# Substitutions in a minibinder against an ASCH domain

A tyrosine, the first of two in a row, stood on a strand of the target, offering its backbone for strand pairing and its ring for packing. The target was an ASCH domain-containing protein from Vulcanisaeta, and the binder was a 66-residue minibinder. All structures and binding outcomes here were predicted by modeling, and none was measured.

Target sequence: MSLKPQFADEVLTGQKKCEVKIFMGTISKGSIVLVYYSSPVRLVRGYFIAGDSIIVRPSELMSILSDRCRDMPRNNMNYVITKYLRSKKRILILDITNPTILPKAITITITQLN

Starting binder sequence: MKKEEMFVVSEKELKKAKKLIKEFKKKSENTYEFTTYSGYLIEIEAESEEDALLAFILALNDLKKQ

In silico complex, binder last:
Amino acid sequence: MSLKPQFADEVLTGQKKCEVKIFMGTISKGSIVLVYYSSPVRLVRGYFIAGDSIIVRPSELMSILSDRCRDMPRNNMNYVITKYLRSKKRILILDITNPTILPKAITITITQLN
Amino acid sequence: MKKEEMFVVSEKELKKAKKLIKEFKKKSENTYEFTTYSGYLIEIEAESEEDALLAFILALNDLKKQ
Repeated sequence: MSLKPQFADEVLTGQKKCEVKIFMGTISKGSIVLVYYSSPVRLVRGYFIAGDSIIVRPSELMSILSDRCRDMPRNNMNYVITKYLRSKKRILILDITNPTILPKAITITITQLN
Repeated sequence: MKKEEMFVVSEKELKKAKKLIKEFKKKSENTYEFTTYSGYLIEIEAESEEDALLAFILALNDLKKQ
């Protein structure tokens, strides 16, 4: 499963404490989450460890974000709430732990041997 | 053009990916090489074998998207 963060640098520097996404499946606590540039670049910039996650309804976002995502700027918080306001789907809120920026990015080269 | 993405690696993904490795070789201090049963050579520059394995799983996932 792949997640696309809007502000990857904020995640890896520890400025962002949680990620907000439409619930599409569970993410187990302790999972390693790689932050990378996808094909064709294939460069891993860093990673974090998935913390606790909760699944909420859109009506609960204001209170949950205010508590769990306190460092999020108010404009960003309002944007997220407005984005999901009319959603019929539940929302996943994932805690970000142990963010790590790699001093040298991991590079991946793929060659087909056929 | 660059796209930033997140990829989740679980213990189940680790176990599945390890079964696909035909051959594993450390070529140098920071260079790791994986050969898959499906016929791919995946070369990874990483500071540890553990980091290389995580990146290998990412590469396998990217190949499945084709």

That tyrosine was target Y36. The binder's first strand paired with the target strand running from I32 to Y36, while its fourth strand paired with target T107 to L113. Its second helix lay against side chains from both stretches. Each design was made from the best design so far and compared with it, and substitutions always refer to the binder.

## Design 1: L63W

L63W was expected to reduce affinity greatly. Binder L63, in the second helix, had rested on target I110, and with tryptophan the model found no reliable bound arrangement. The indole ring may have been too large for that spot. Leucine stayed.

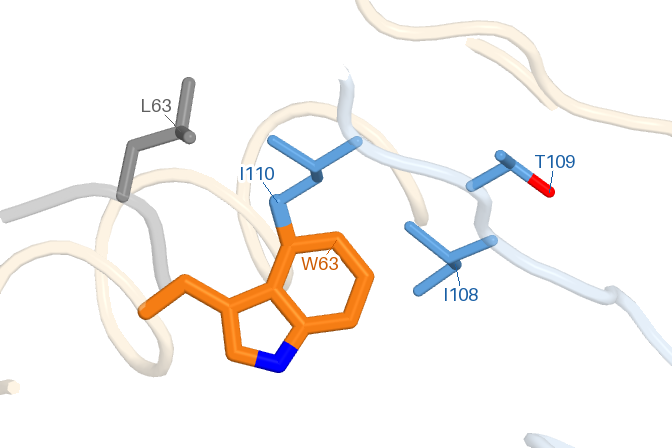
L63W is shown near target I108, T109 and I110, with the old side chain gray, the new one orange and target residues blue. Throughout, dashed lines are the polar contacts of just the one model drawn; the text counts only contacts that most of the models share.

## Design 2: F7W and L41V

With F7W and L41V, predicted affinity decreased sharply. Binder F7, in the first strand, had touched target L34 and Y36, while binder L41, in the fourth, had touched target L113. Both had also made backbone hydrogen bonds. The variant could not be placed confidently, and either the larger ring or the shorter valine might have been responsible. Neither was kept.

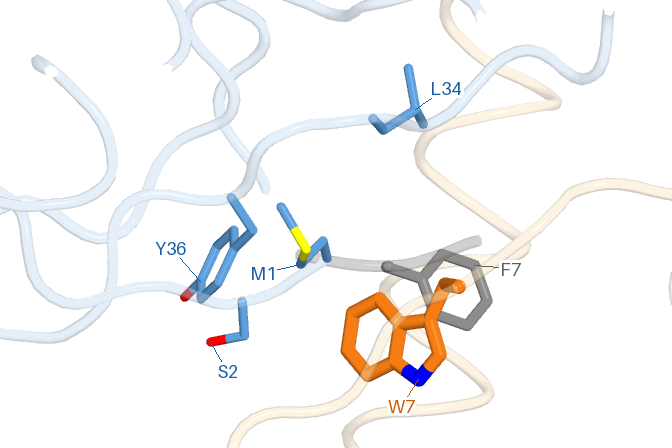
F7W is shown with target M1, S2, L34 and Y36.

## Design 3: V8W and Y40Q

The design carrying V8W and Y40Q was less likely to bind, by the model. In the first strand, binder V8 had fitted against target I27 and V33, but tryptophan held no consistent contact. In the fourth, binder Y40 had covered target I110 and Q112, whereas glutamine only grazed target T111 and Q112. The binder shifted and lost contacts with target Y37 and S38. Both substitutions were dropped.

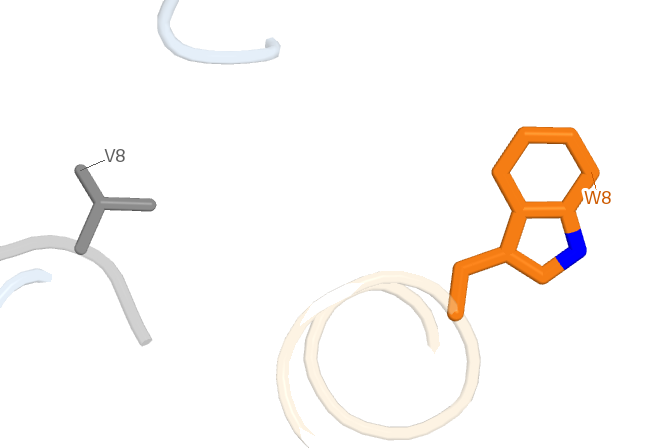
V8W is shown with the old binder laid onto the new pose and no target residue close enough to draw.

## Design 4: E4V

E4V was expected to enhance affinity greatly. Binder E4, at the start of the first strand, had hydrogen-bonded to target Y37 and formed a salt bridge with target R45. Valine gave those up, but nestled among target L3, P5, A8 and Y37 and made a backbone hydrogen bond with target L3.

These neighbors were largely nonpolar, and valine favors strand geometry, so snug packing was probably worth more than an ion pair competing with water. This became the best design so far.

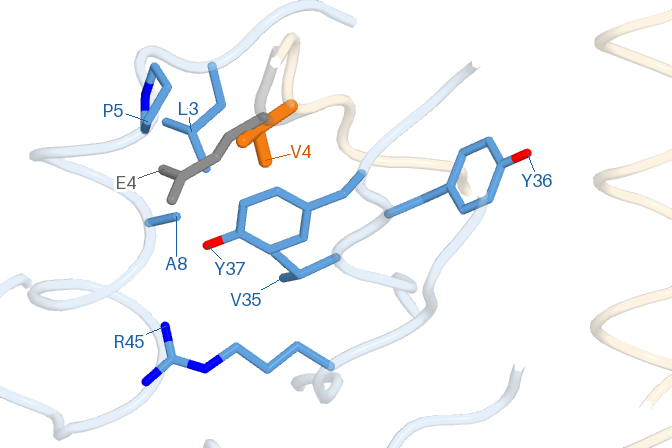
E4V is shown among target L3, P5, A8, Y37 and R45.

## Design 5: Y40W and A55E

Combining Y40W and A55E brought a large decrease in predicted affinity. Binder Y40 had lain over target I110 and Q112, and binder A55, in the second helix, had faced target I108. No dependable complex emerged. A charge against isoleucine could have been costly, as could the bigger ring, and both substitutions were discarded.

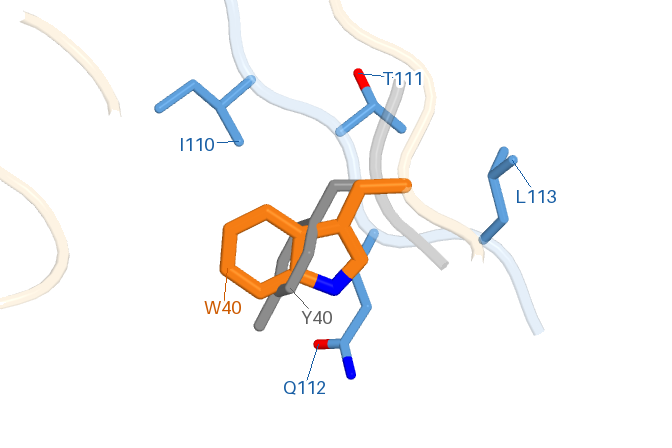
Y40W is shown near target I110, T111, Q112 and L113, with the variant laid onto the earlier design's pose.

## Design 6: E5Q and L58Y

E5Q with L58Y made the design much less likely to bind, by the model. Glutamine kept the first strand's backbone bond to target Y36 but lost glutamate's contact with target S38. In the second helix, tyrosine touched target Y36, where leucine had also reached target L34. Binder K2 lost target Y37 as well. Lost charge and added bulk were both plausible causes, and the pair was not retained.

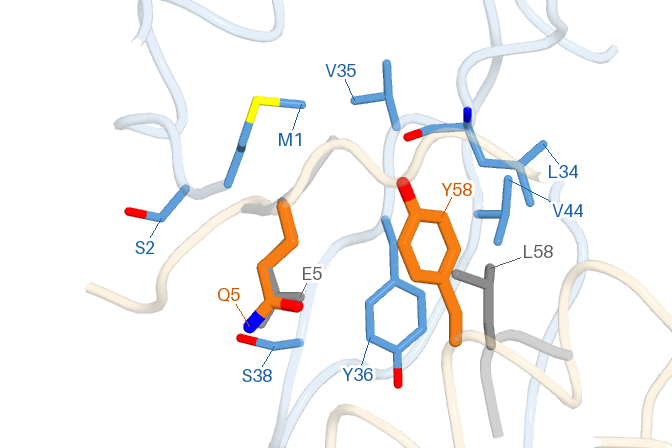
E5Q and L58Y are shown with target S2, L34, Y36 and S38.

## Design 7: L58A

L58A left predicted affinity essentially unchanged. Alanine still met target Y36 but no longer reached target L34. Along the same helix, binder A55 gained target I106, binder A59 exchanged target I110 for I108, and binder D62 gained target S38. This repacking may have offset the lost leucine surface. The best design so far kept L58.

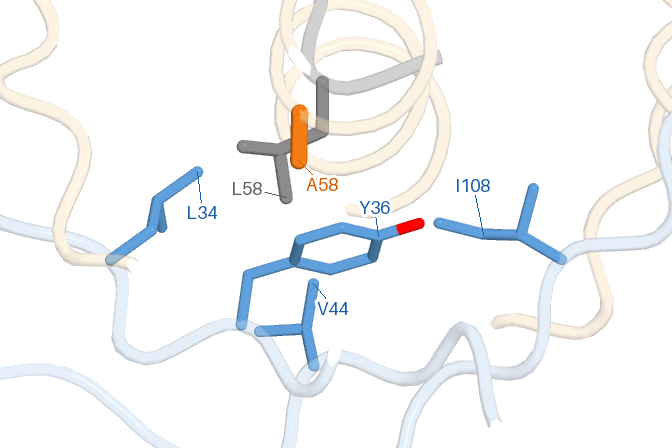
L58A is shown with target L34, Y36, V44 and I108.

## Design 8: E43D and A59L

Predicted affinity fell steeply with E43D and A59L. Binder E43 had paired its backbone with target T109, and binder A59 had sat against target I110. The model gave no trustworthy pose. Aspartate is a poor strand former, and leucine needs more room than alanine, so either could have disturbed the fit. Neither was carried forward.

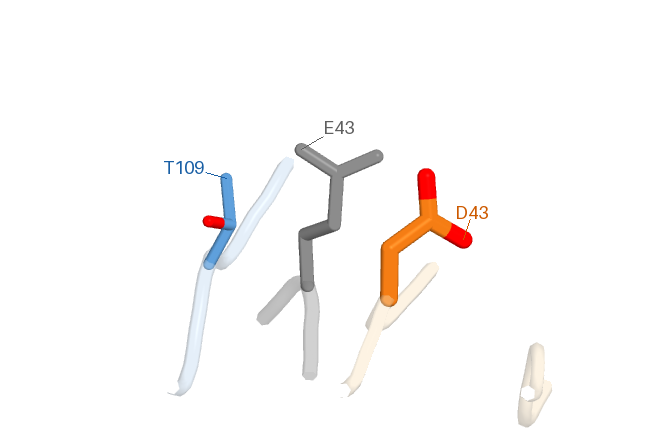
E43D is shown beside target T109.

## Design 9: F7V

F7V was expected to have little effect on affinity. By this stage binder F7 contributed only a backbone hydrogen bond with target L34, and valine preserved it. The aromatic ring therefore seemed dispensable, although the best design so far retained it.

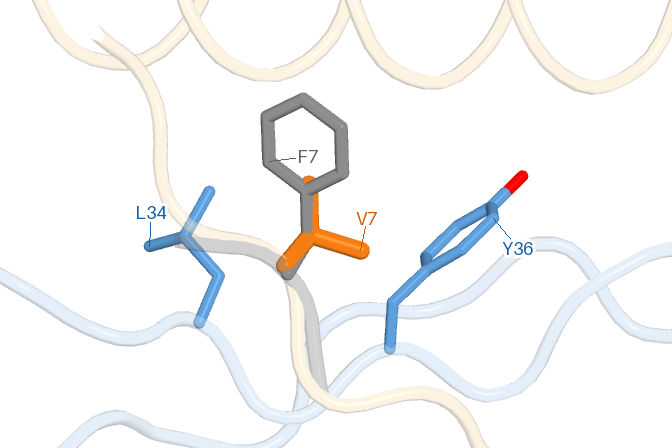
F7V is shown beside target L34 and Y36.

## Design 10: M1Q and K2E

With M1Q and K2E, predicted affinity increased. Both lay in the binder's opening loop. Neither methionine nor glutamine at position 1 held a lasting contact, and glutamate at position 2 leaned on target Y37 just as lysine had. The contacts did not explain the gain, and neither substitution could be credited alone. Both joined E4V in the best design so far.

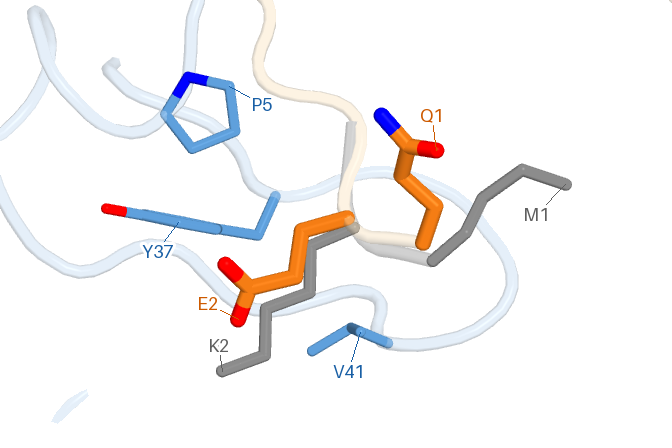
M1Q and K2E are shown near target P5, Y37 and V41.

## Design 11: K3R and E5K

K3R and E5K together were expected to reduce affinity substantially. Arginine, in the opening loop, kept the backbone pairing with target S38 but lost a further hydrogen bond to it. Lysine at position 5 merely touched that serine, to which glutamate had been hydrogen-bonded, and binder E2 lost target Y37. The charge reversal may have unsettled this polar patch, though its effect was not isolated. Both were set aside.

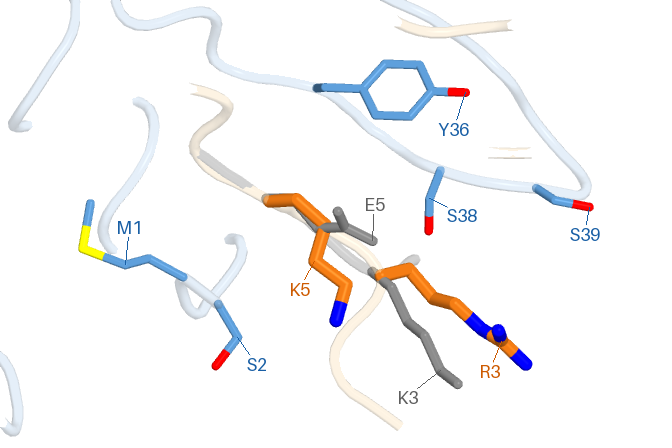
K3R and E5K are shown with target S2, Y36, S38 and S39.

## Design 12: D51F

D51F made the binder less likely to bind, by the model. Binder D51, in the second helix, had touched target I106. Phenylalanine kept that contact and added target Y47, while binder F7 regained target L34. The extra packing did not account for the outcome, a reminder that more contact need not mean higher predicted affinity. Aspartate remained.

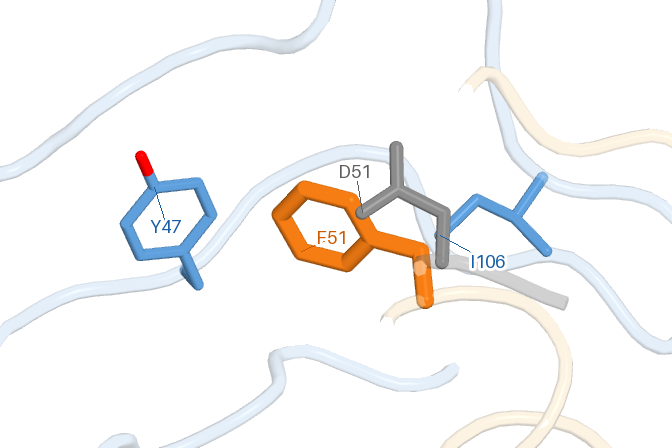
D51F is shown with target Y47 and I106.

## Design 13: V9M

Predicted affinity decreased markedly with V9M. Like valine, methionine at this first-strand position bonded to the backbone of target I32 and touched target I32 and L34. However, binder L54 lost its contact with target L34. The longer, more flexible side chain may have crowded the place where strand and helix met the target. Valine was retained.

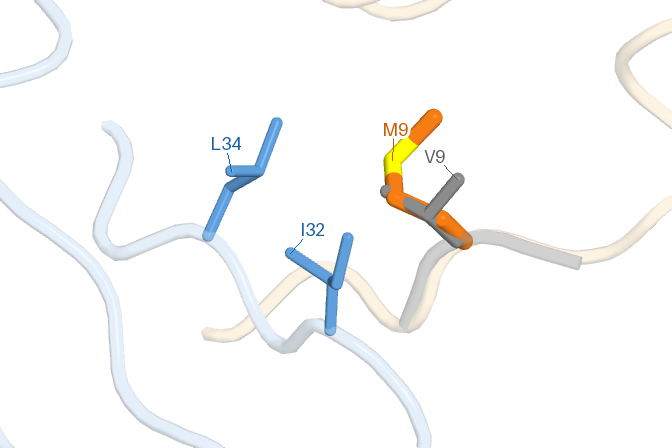
V9M is shown against target I32 and L34.

## Design 14: A59M

A59M was expected to reduce affinity severely. Alanine's methyl group had met target I110, and methionine left the model without a credible complex. Since this substitution came alone, it suggested that the second helix had little room here, which also fitted the earlier design containing A59L. Alanine stayed.

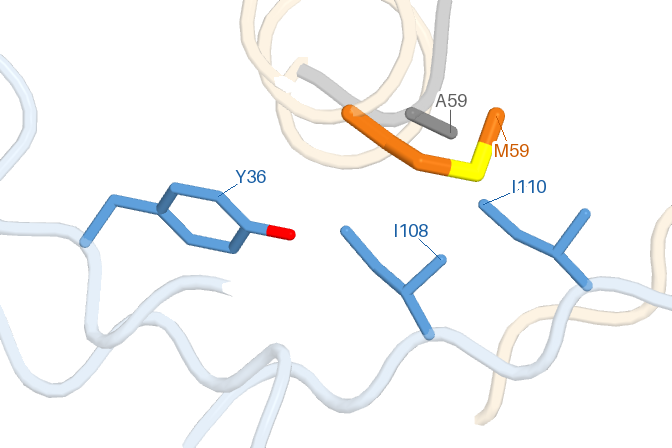
A59M is shown near target Y36, I108 and I110, with the variant laid onto the earlier design's pose.

## Design 15: F7V and L63I

With F7V and L63I, the design was about as likely to bind as before, by the model. Valine maintained the backbone bond to target L34, and isoleucine took over leucine's contact with target I110. Binder L58 gained target I108, while binder V9 lost its packing against target I32. Position 63 apparently tolerated an aliphatic side chain of the same size. The pair was not adopted.

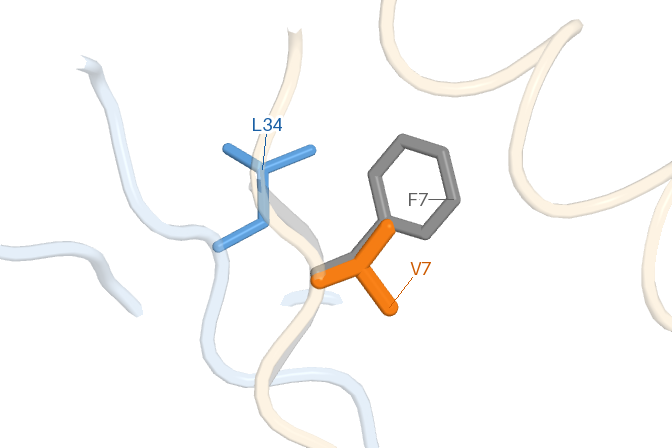
F7V is shown beside target L34.

## Design 16: V9L and Y40E

V9L and Y40E lowered predicted affinity considerably. Leucine kept target I32 but lost target L34, as did binder L54. Glutamate at position 40 gave up tyrosine's packing on target I110 and only brushed target T111 to L113. The result was consistent with valine fitting best at position 9, but the missing ring could also have mattered. Both were dropped.

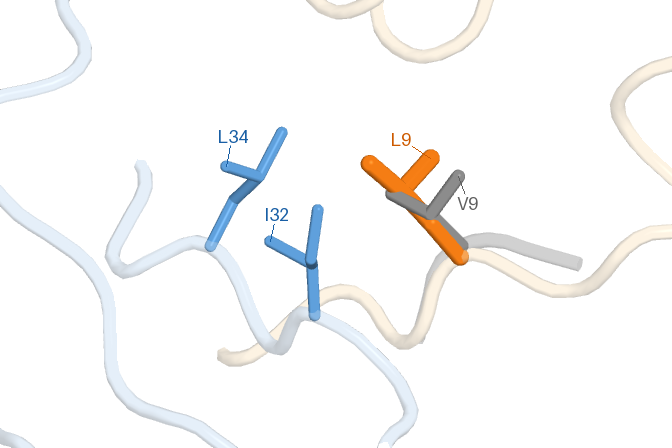
V9L is shown with target I32 and L34.

## Design 17: F7L and E45D

The design with F7L and E45D was far less likely to bind, by the model. Leucine kept the first strand's backbone bond to target L34. Aspartate kept the fourth strand's backbone bond to target T107 and added another hydrogen bond to it. These contacts left the decrease unexplained, and neither substitution was kept.

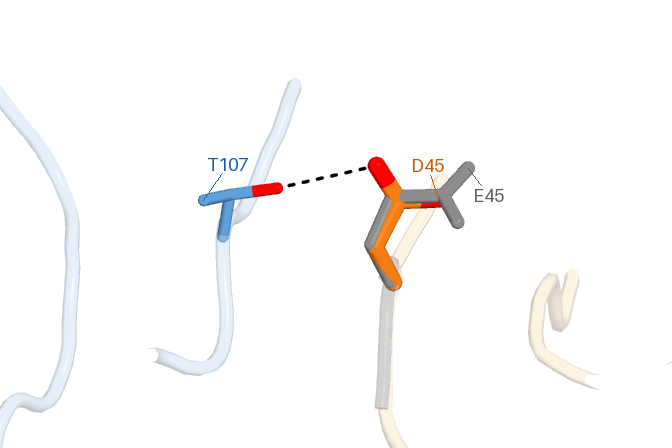
E45D is shown beside target T107.

## Design 18: V4N

V4N caused a large drop in predicted affinity. Valine had packed among target L3, P5, A8 and Y37, whereas asparagine scarcely reached target S2. The binder moved, and its K3 and E5 lost their backbone bonds with target S38 and Y36. Together with E4V, this suggested that a nonpolar side chain here anchored the start of the strand. Valine stayed.

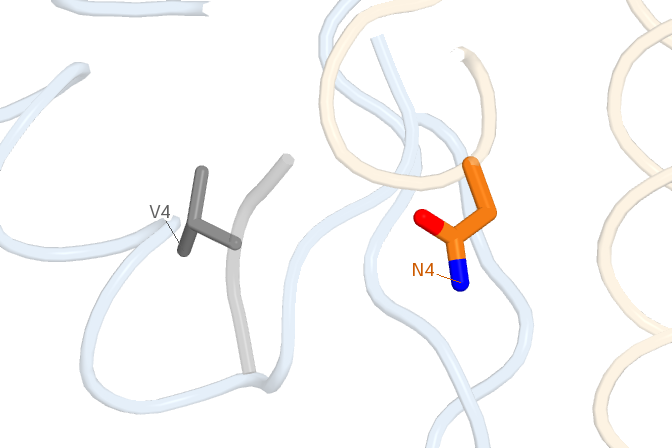
V4N is shown with the old binder laid onto the new pose and no target residue near enough to draw.

## Design 19: F7V and L58A

F7V combined with L58A was expected to enhance affinity. Valine kept the backbone bond to target L34 and now packed against target L34 and Y36. Alanine touched only target Y36, while binder A55 gained target I106 and binder A59 moved from target I110 to I108.

Each substitution alone had made little difference in an earlier background. Since both faced the same target residues, shrinking them together may have let strand and helix settle more closely. Both were kept.

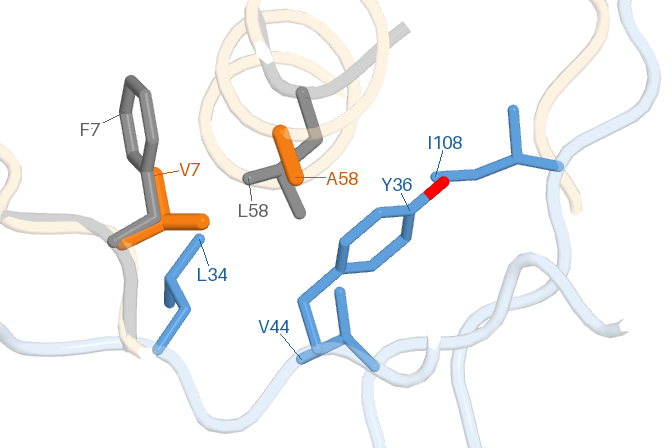
F7V and L58A are shown with target L34, Y36, V44 and I108.

## What the target wants from a binder

Design 19 was the best overall, carrying M1Q, K2E, E4V, F7V and L58A. Its modeled interface was confident, and its predicted affinity was far above that of the starting binder.

Final binder sequence: QEKVEMVVVSEKELKKAKKLIKEFKKKSENTYEFTTYSGYLIEIEAESEEDALLAFIAALNDLKKQ

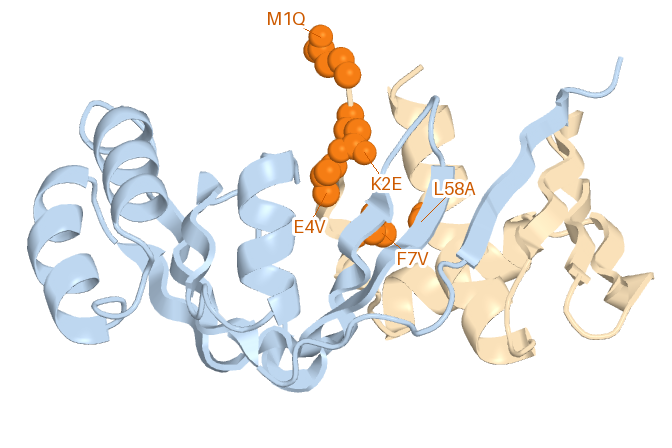
The whole final complex is shown with the target pale blue, the binder pale orange and the side chains that differ from the start as orange spheres.

The predictions favored backbone pairing along both target strands, supported by compact nonpolar side chains. The clearest preference was for valine at binder position 4, against target L3, P5, A8 and Y37. They also favored valine at 9, and valine at 7 together with alanine at 58 around target L34 and Y36. Along the target's I106, I108 and I110, the binder's helix was best served by alanine at 59 and leucine or isoleucine at 63. Glutamine at 1 and glutamate at 2 were favored as a pair.

Binder M6 supplied broad packing, including target L3, V33 and F48, but was never varied. Binder E5, V8, Y40 and A55 seemed worth preserving, although they were changed only alongside other positions. The predictions argued against polar side chains at 4, longer ones at 9 and 59, and aromatic rings at 51 and 63.